# Antibody Fv substitutions against HERC1

Target, HERC1 protein from an unclassified Symbiodinium (possibly a single domain): MSMPVWCDKDLTIGARGTYRLNSDGTVVRDSEPSGDEDLHLKDDGTGLEEDPVKTTSIRHEGTWQALEEEGKVSVNFRTTIRTKSDGQTVSEGTNMFETLQWRGDAFED

Starting Fv, with each chain numbered sequentially: VH: EVQLVESGGGLVKPGGSLKLSCAASGFTVGYRFMSWVRQTPEKRLEWVAMIFPLEDEAYYPDSVKGRFTISRDNAKNTLYLQMSSLRSEDTAMYYCARLYDENALEYWGQGTLVTVSS VL: DIQMTQSPASQSASLGESVTITCLASQTIDDYLAWYQQKPGKSPQLLIYAASNLADGVPSRFSGSGSGTKFSFKISSLQAEDFVSYYCQQTFSTPFTFGGGTKLEIK

Folding the sequences together gives this model.
């Protein structure tokens, strides 16, 4: 039984990070922080302020499925895990959807 | 050519139910992320449902969760929105839409009007 | 949920001028931002996806920029058909929230 050549490998797809699409249907994306993730809207709505404890790494976890007739993979990242500069991690539920187009053994953004 | 045509809107009393349909042509609805979006009389746009390709997994905002159900019939190439326990604030033009790259809504139907009023 | 603050809510301008509309996200949405145009009585129409990419058939006088939390949409050399409504939408995570809209009116 053959698996798609892109399964169980670290793949860089566009500028968004390093993807790993596992043969069990799970997916991970590791991304470099840009600093924007430490900004939030002030409670009074008057603008943005910066979190004092900075994010040092970002991991998204979720599931994928192949849309073989379309030549695409659909991804739902259900959990975002941020590691902070004080060593703590913050995990929150999210639903970030992506559609990845593959061509041969590679993905296009 | 991609087309989306909504139907099933109408006048309904609070607490009532209504089922909207979206007939699709030019693509297979089961292979795409599909959404329902509504526009209120104040012209605010609100996303209200999304369904996964191939699976019946669906997502909703809290404002409609538990009251609205998105579904599809792949044999008829049709998307549905079952609405129940309707409230006056559900009054809106309801659009179905197909998701595109970065989840943008590339194709929209013309909409079907739902009015919830005594 | 990610709040999208779109400004201004309305804008007056003359033919041939340029206008800029902004959207501010309550947290980073990377470049997952779309811009839509809506003419009266019509459904919205996609203009820009992924913050800066023009959808097919959209005139080059429309442009978008930004990433993270602050996004701009610009119309250069306004034409009569451009005096309609515009919306941003974050497409980063559900619920996919919209900005409150901008109505562009001819002076």
């Amino acid at each position: 039984m053959s698996m798609p050549v892109w399964c169980d490998k670290d793949l860089t797809i566009g500028a968004r990070g390093t993807y790993r699409l596992n043969s069990d249907g799970t997916v991970v994306r590791d991304s470099e922080p840009s600093g924007d993730e430490d900004l939030h809207l002030k409670d009074d709505g008057t603008g943005l302020e910066e979190d004092p404890v900075k994010t040092t790494s970002i991991r998204h976890e979720g599931t994928w499925q192949a849309l073989e007739e379309e030549g695409k993979v659909s991804v739902n990242f259900r959990t975002t895990i941020r590691t902070k500069s004080d060593g703590q991690t913050v995990s929150e539920g999210t639903n970030m959807f992506e559609t990845l187009q593959w061509r041969g053994d590679a993905f296009e953004d | 050519e991609v087309q989306l045509v909504e139907s099933g809107g109408g006048l309904v009393k609070p607490g009532g139910s209504l089922k909207l349909s979206c007939a699709a042509s030019g693509f297979t609805v089961g292979y795409r992320f599909m959404s329902w979006v509504r526009q209120t009389p104040e012209k605010r746009l609100e996303w209200v449902a999304m369904i996964f390709p191939l699976e019946d997994e669906a997502y909703y905002p809290d404002s409609v969760k538990g009251r609205f159900t998105i579904s599809r019939d792949n044999a008829k190439n049709t998307l549905y929105l079952q609405m129940s326990s309707l409230r006056s604030e559900d009054t809106a033009m309801y659009y179905c839409a197909r998701l595109y790259d970065e989840n943008a809504l590339e194709y929209w139907g013309q909409g079907t009007l739902v009015t919830v009023s005594s | 949920d990610i709040q999208m603050t779109q400004s201004p809510a309305s804008q007056s301008a003359s033919l041939g001028e340029s206008v800029t509309i902004t959207c501010l996200a309550s947290q980073t949405i990377d470049d997952y931002l779309a811009w839509y145009q809506q003419k009266p009585g019509k459904s919205p129409q996609l203009l820009i996806y992924a913050a800066s990419n023009l959808a097919d058939g959209v005139p080059s006088r429309f442009s978008g920029s930004g990433s993270g939390t602050k996004f701009s949409f610009k119309i250069s050399s306004l034409q009569a058909e451009d005096f309609v409504s515009y919306y941003c939408q974050q497409t980063f995570s559900t619920p996919f929230t919209f900005g409150g809209g901008t109505k562009l009116e001819i002076k």

All structures and binding effects here were computed and would need confirming by experiment.

## Heavy-chain loops and the surface around target F97

The first mutant was heavy Y31→N + Y59→F. In CDR-H1, Y31 had rested against target E69 and E70, hydrogen bonding to E69. In CDR-H2, Y59 had hydrogen bonded to target N76, R78 and N95 and packed against N95 and F97. This variant was predicted to be a stronger binder than the starting Fv and became the parent sequence. Heavy N31 kept the E69 bond and E70 contact, while F59 kept its packing without the hydrogen bonds. The hydroxyl therefore seemed dispensable, although neither substitution could be credited alone.

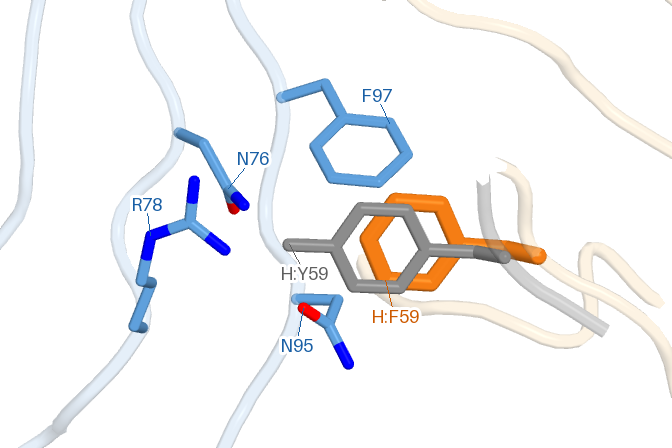
Heavy Y59→F, with the old side chain gray, the new one orange, and target N76, R78, N95 and F97 blue. In every panel, a dashed line is a polar contact in that particular model; the description keeps to bonds found in a majority of the models.

Heavy F59→M + D101→L replaced the ring lying on target N95 and F97 and a CDR-H3 aspartate with no steady partner. Here the pair sharply lowered predicted binding and was dropped. The complex could not be modelled reliably. Flexible methionine may have been a poor substitute for a flat ring, or the aspartate may have mattered indirectly.

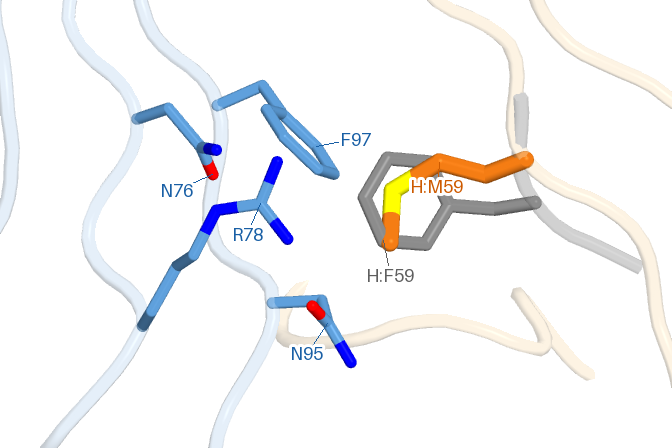
Heavy F59→M beside target N76, R78, N95 and F97.

Heavy F33→Q + heavy F59→T + light F92→V removed three rings, which had touched target S74, N95 and F97, and M96, respectively. Relative to the parent sequence, the substitutions made the computed interaction far weaker and were discarded. No dependable binding geometry emerged, plausibly because so much hydrophobic surface had gone at once.

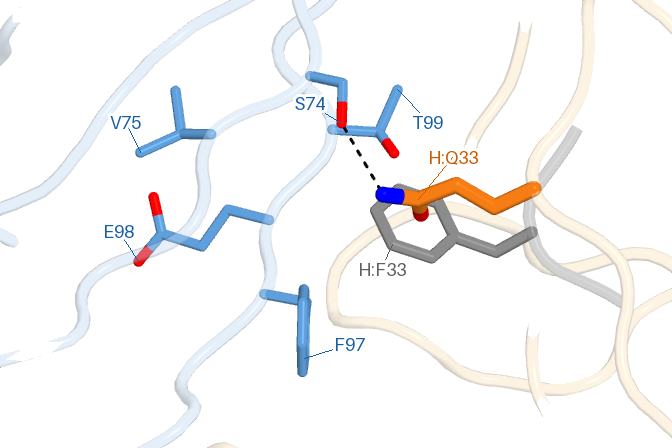
Heavy F33→Q beside target S74, V75 and F97.

Heavy E57→A + D101→Q neutralized two acids: E57, which had formed a salt bridge with target R78, and the unpartnered D101. Bearing these substitutions, the Fv was predicted to bind much less strongly, and the parent sequence stayed. Its placement on the target became uncertain. Losing the salt bridge was a likely cause, though D101 could also have contributed.

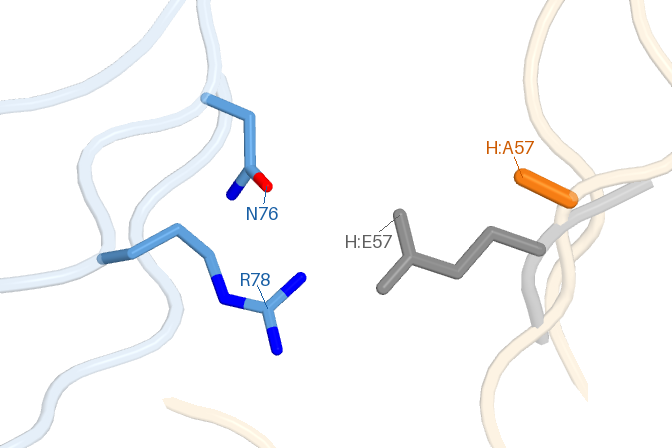
Heavy E57→A beside target N76 and R78.

## CDR-L3 and the neighboring heavy-chain loops

Light S93→R + F96→S changed a serine that had grazed target N95 and M96 and a ring that had pressed against target F97. The variant was a weaker predicted binder than the parent sequence and was set aside. No reliable structure was obtained, but reduced packing around F97 or a poorly accommodated arginine could have been responsible.

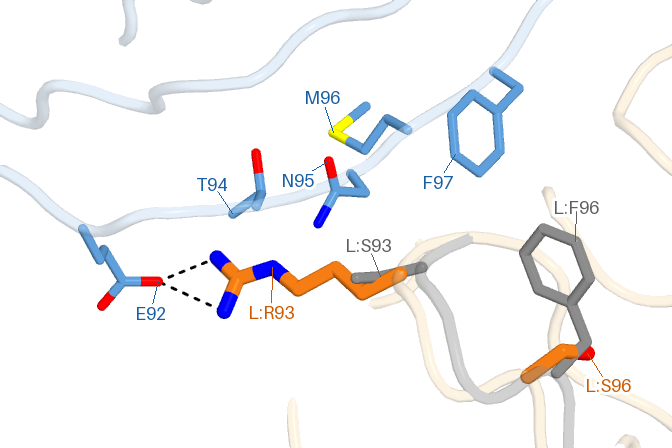
Light S93→R + F96→S beside target T94, N95, M96 and F97.

Heavy L54→P + E57→Q + F59→L altered CDR-H2 where it had met target L67, bridged to R78 and covered N95 and F97. Here the combination greatly lowered computed binding and was rejected. The binding mode was unresolved. Proline could have distorted the loop, compounding the loss of a charge and a ring.

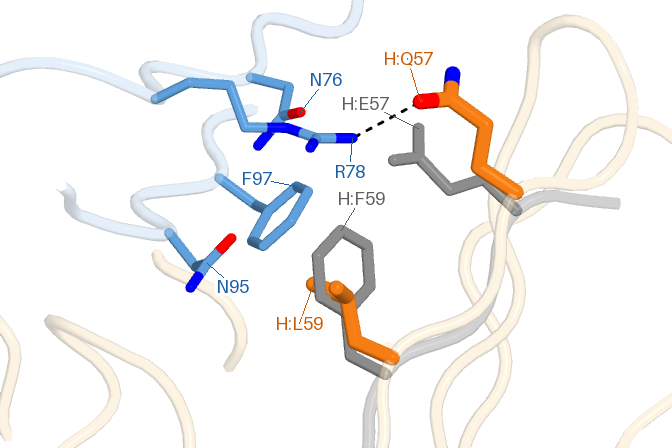
Heavy E57→Q + F59→L beside target N76, R78, N95 and F97.

Heavy R32→Y + F33→H replaced an arginine that had paired with target E70 while lying near positively charged K72, and a ring resting on target S74. Relative to the parent sequence, the modelled interaction was neither stronger nor weaker, so neither substitution was kept. Heavy Y32 only brushed K72, and H33 hydrogen bonded to S74. Light T94 gained a hydrogen bond to target N95, while heavy N31 lost its bond to target E69. The polar gains and losses may have cancelled.

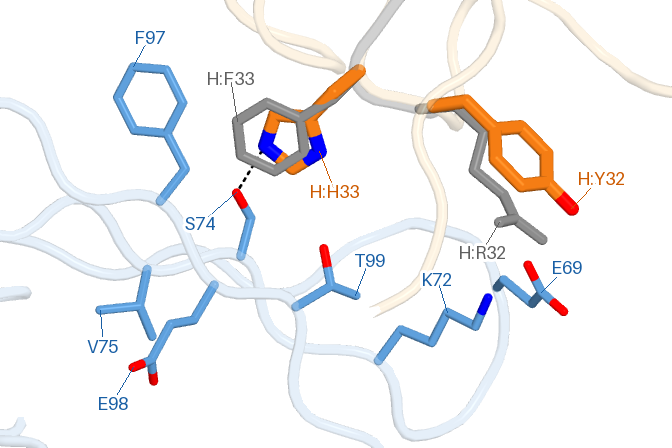
Heavy R32→Y + F33→H beside target E69, K72, S74 and F97.

Light S93→Q lengthened the serine that had skimmed target N95 and M96. Bearing this substitution, the Fv was predicted to bind more strongly, and it became the parent sequence. Light Q93 reached target T94, and heavy F52 gained packing against target Q65 and S74. A longer, neutral polar side chain apparently suited this target loop, perhaps partly by shifting how the Fv sat.

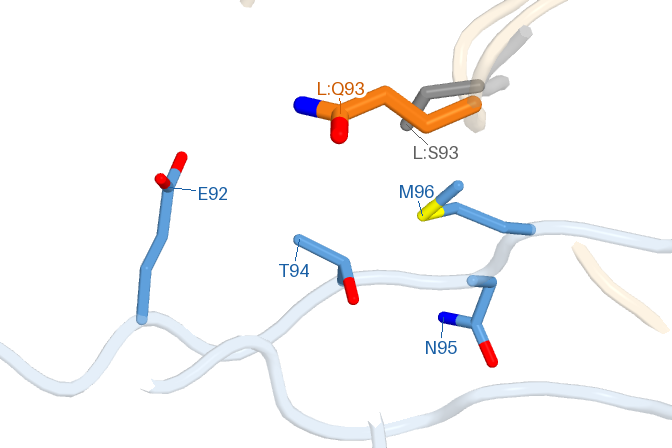
Light S93→Q beside target E92, T94, N95 and M96.

## CDR-H2 and the region around target R16

Heavy L54→I rearranged the branching of a side chain that had leaned on target L67. The variant was essentially no different from the parent sequence in predicted binding and was not adopted. Isoleucine touched both target Q65 and L67, but packing was lost between heavy N31 and target E70 and between light Q93 and target T94, suggesting an even trade.

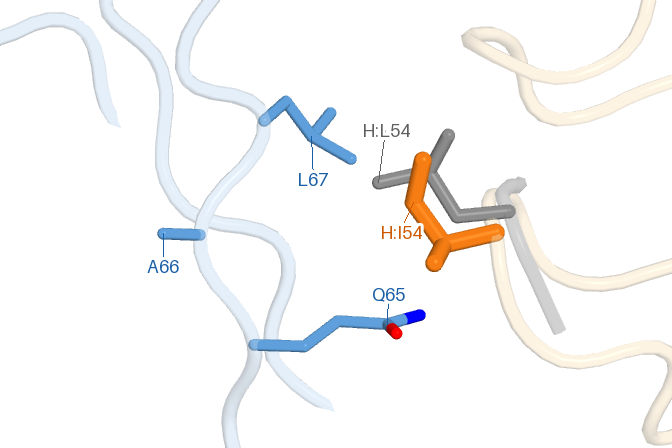
Heavy L54→I beside target Q65, A66 and L67.

Heavy F52→Y + light Y32→R changed two separate patches. Heavy F52 had spanned target Q65, S74, V75, N76 and F97, while light Y32, in CDR-L1, had lain against target R16 and hydrogen bonded to R16 and E98. Here the pair raised predicted binding and was carried forward.

Heavy Y52 retained the Q65 and F97 contacts and hydrogen bonded to S74, whereas light R32 sat near target R16, a normally repulsive pairing. Heavy D101 now formed a salt bridge with target K72 and touched T99, and heavy N31 exchanged packing on target E70 for a hydrogen bond to E68. The heavy E102 salt bridge to target R16 and the light S26 backbone bond to target L41 disappeared. A broader repositioning may have outweighed the repulsion.

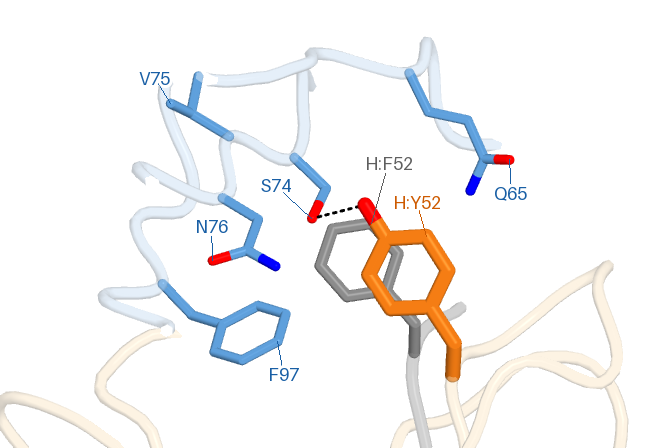
Heavy F52→Y beside target Q65, S74, N76 and F97.

Heavy E102→W + light R32→Y enlarged a now unpartnered CDR-H3 residue and removed the positive charge near target R16. Relative to the parent sequence, this made the computed interaction much weaker, and the mutant was dropped. Heavy W102 scarcely reached R16, light Y32 packed and hydrogen bonded with target E98, and heavy N31 lost its bond to target E68. Tryptophan may have added bulk without useful burial.

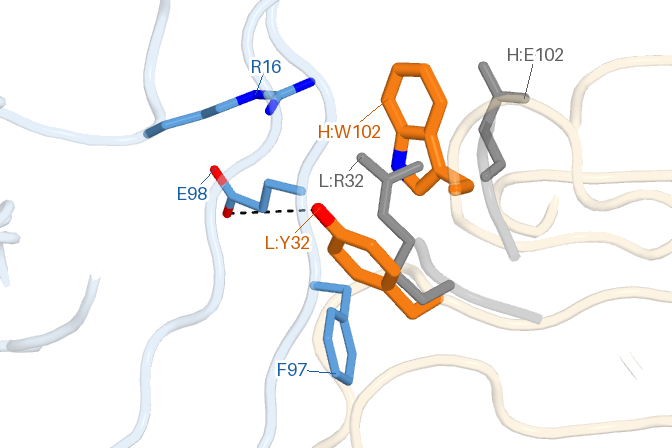
Heavy E102→W + light R32→Y beside target R16, F97 and E98.

Heavy Y52→F + N103→L removed the groups that had hydrogen bonded to target S74 and the backbone of target F97. Bearing both substitutions, the Fv was predicted to bind with about unchanged strength, and the parent sequence stayed. Heavy F52 packed against S74 and F97, while L103 had no steady partner. Heavy E102 gained packing on target F97 and E98 and a hydrogen bond to T99, possibly compensating. The heavy N31 bond to target E68 was lost, but so was the close approach of light R32 to target R16.

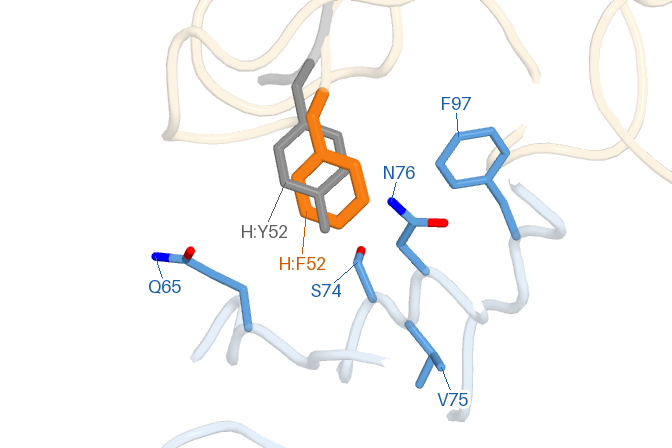
Heavy Y52→F beside target Q65, S74, N76 and F97.

Light R32→Y alone restored tyrosine where arginine had faced target R16. This variant was a weaker predicted binder than the parent sequence, so arginine remained. Tyrosine hydrogen bonded to R16, but heavy N31 lost its bond to target E68 and heavy D101 its contact with target T99. Local chemistry did not explain the preference, which may have reflected effects elsewhere in the interface. The milder decline also suggested that heavy W102 had added to the earlier loss.

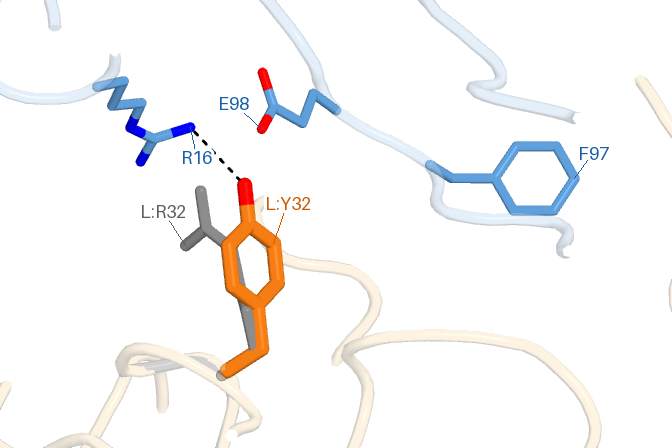
Light R32→Y beside target R16, F97 and E98.

## Contacts around target E69, M96 and F97

Heavy N31→L + light Q93→S replaced two amides, the first hydrogen bonded to target E68 and the second by now resting on target M96. Here the pair lowered modelled binding and was not kept. Heavy L31 only grazed target E69 and E70, while light S93 still touched M96. Leucine probably suited the acidic patch poorly, though the mutant also reversed a previously favorable substitution.

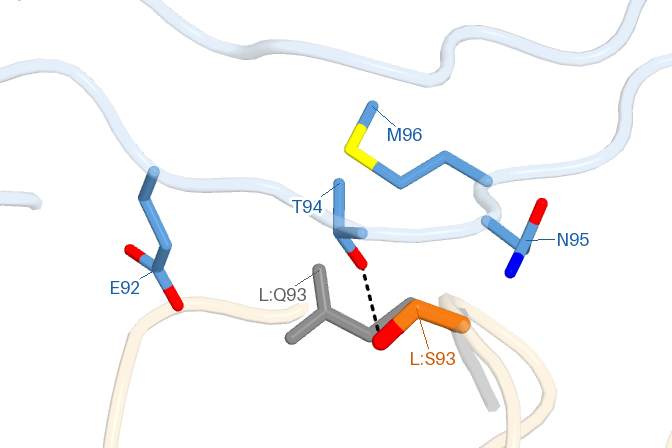
Light Q93→S beside target T94, N95 and M96.

Heavy T28→R + heavy Y100→N + light F92→Y changed two residues without steady contacts and a ring lying on target M96. Relative to the parent sequence, the predicted interaction was about as strong, and the mutant was set aside. Heavy R28 formed a salt bridge with target E69, heavy N100 stayed unengaged, and light Y92 remained on M96. Heavy R32 paired with target E70, heavy L54 reached target Q65, and heavy N31 switched its hydrogen bond from target E68 to E69. The added salt bridges may have been too exposed to water to help.

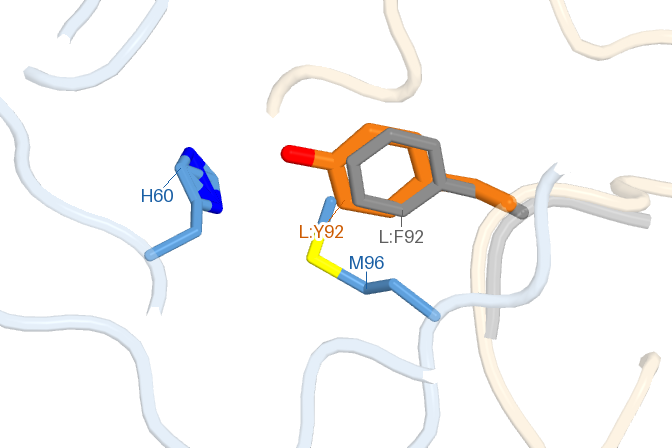
Light F92→Y beside target H60 and M96.

Heavy L54→F enlarged the leucine that had touched target L67 and E68. Bearing this substitution, the Fv bound with roughly unchanged computed strength, and leucine was retained. Phenylalanine met the same residues, while heavy Y52 lost its hydrogen bond to target S74. As with isoleucine, the site seemed to tolerate another hydrophobic shape without rewarding it.

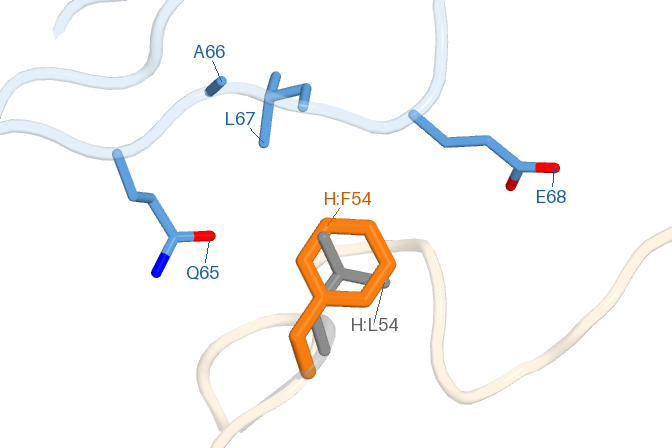
Heavy L54→F beside target Q65, L67 and E68.

In heavy T28→R + heavy Y52→V + light F96→Y, the threonine had lacked a steady partner, the tyrosine had touched target Q65 and F97 and hydrogen bonded to S74, and the phenylalanine had only brushed F97. This variant was predicted to be a stronger binder than the parent sequence and replaced it. Heavy V52 kept just the F97 contact, heavy R28 found no steady partner, and light Y96 still only skimmed F97. Heavy N31 lost its bond to target E68. These contacts did not explain the gain, and no substitution could be singled out.

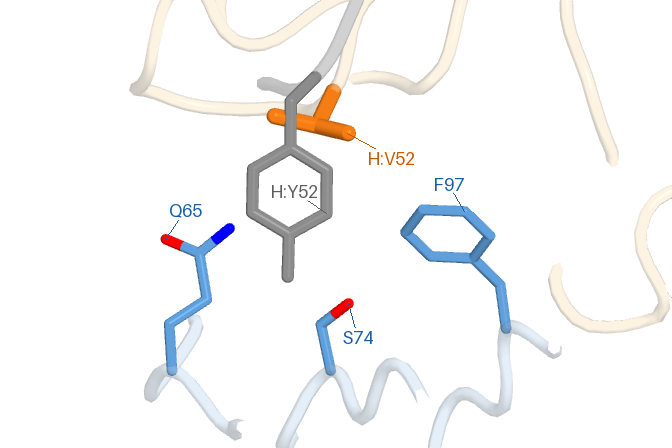
Heavy Y52→V beside target Q65, S74 and F97.

## The whole interface

That mutant was the best overall, with a confidently modelled interface and far stronger predicted binding than the starting Fv. It carried heavy T28→R + Y31→N + F52→V + Y59→F and light Y32→R + S93→Q + F96→Y.

Final Fv: VH: EVQLVESGGGLVKPGGSLKLSCAASGFRVGNRFMSWVRQTPEKRLEWVAMIVPLEDEAFYPDSVKGRFTISRDNAKNTLYLQMSSLRSEDTAMYYCARLYDENALEYWGQGTLVTVSS VL: DIQMTQSPASQSASLGESVTITCLASQTIDDRLAWYQQKPGKSPQLLIYAASNLADGVPSRFSGSGSGTKFSFKISSLQAEDFVSYYCQQTFQTPYTFGGGTKLEIK

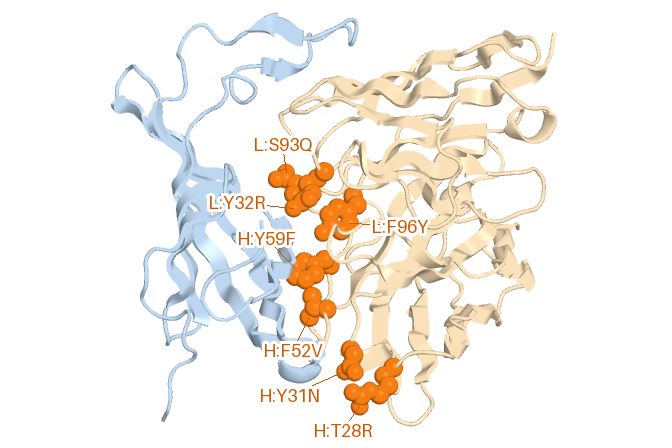
The final complex, with the target pale blue, the binder pale orange and side chains differing from the start as orange spheres.

The predictions favored a hydrophobic cradle for target F97, built from heavy F33, M50, V52 and F59, with heavy N103 bonding to its backbone. Alongside it, light F92 and Q93 covered target M96, and light T94 made a backbone hydrogen bond with target N95. Heavy P53 and L54 met target L67, while the acids heavy E57 and D101 paired with target R78 and K72.

The clearest single-residue preferences were glutamine over serine at light 93 and, despite nearby target R16, arginine over tyrosine at light 32. Heavy 54 accepted leucine, isoleucine or phenylalanine, and heavy 52 did not require a ring.

On the evidence of combined substitutions only, the predictions disfavored removing the ring at heavy 59 or light 96, neutralizing heavy E57 or D101, and placing leucine at heavy 31 or tryptophan at heavy 102. They favored preserving the packing around target F97 and its flanking charge pairs, while extra hydrogen bonds and salt bridges did not reliably help.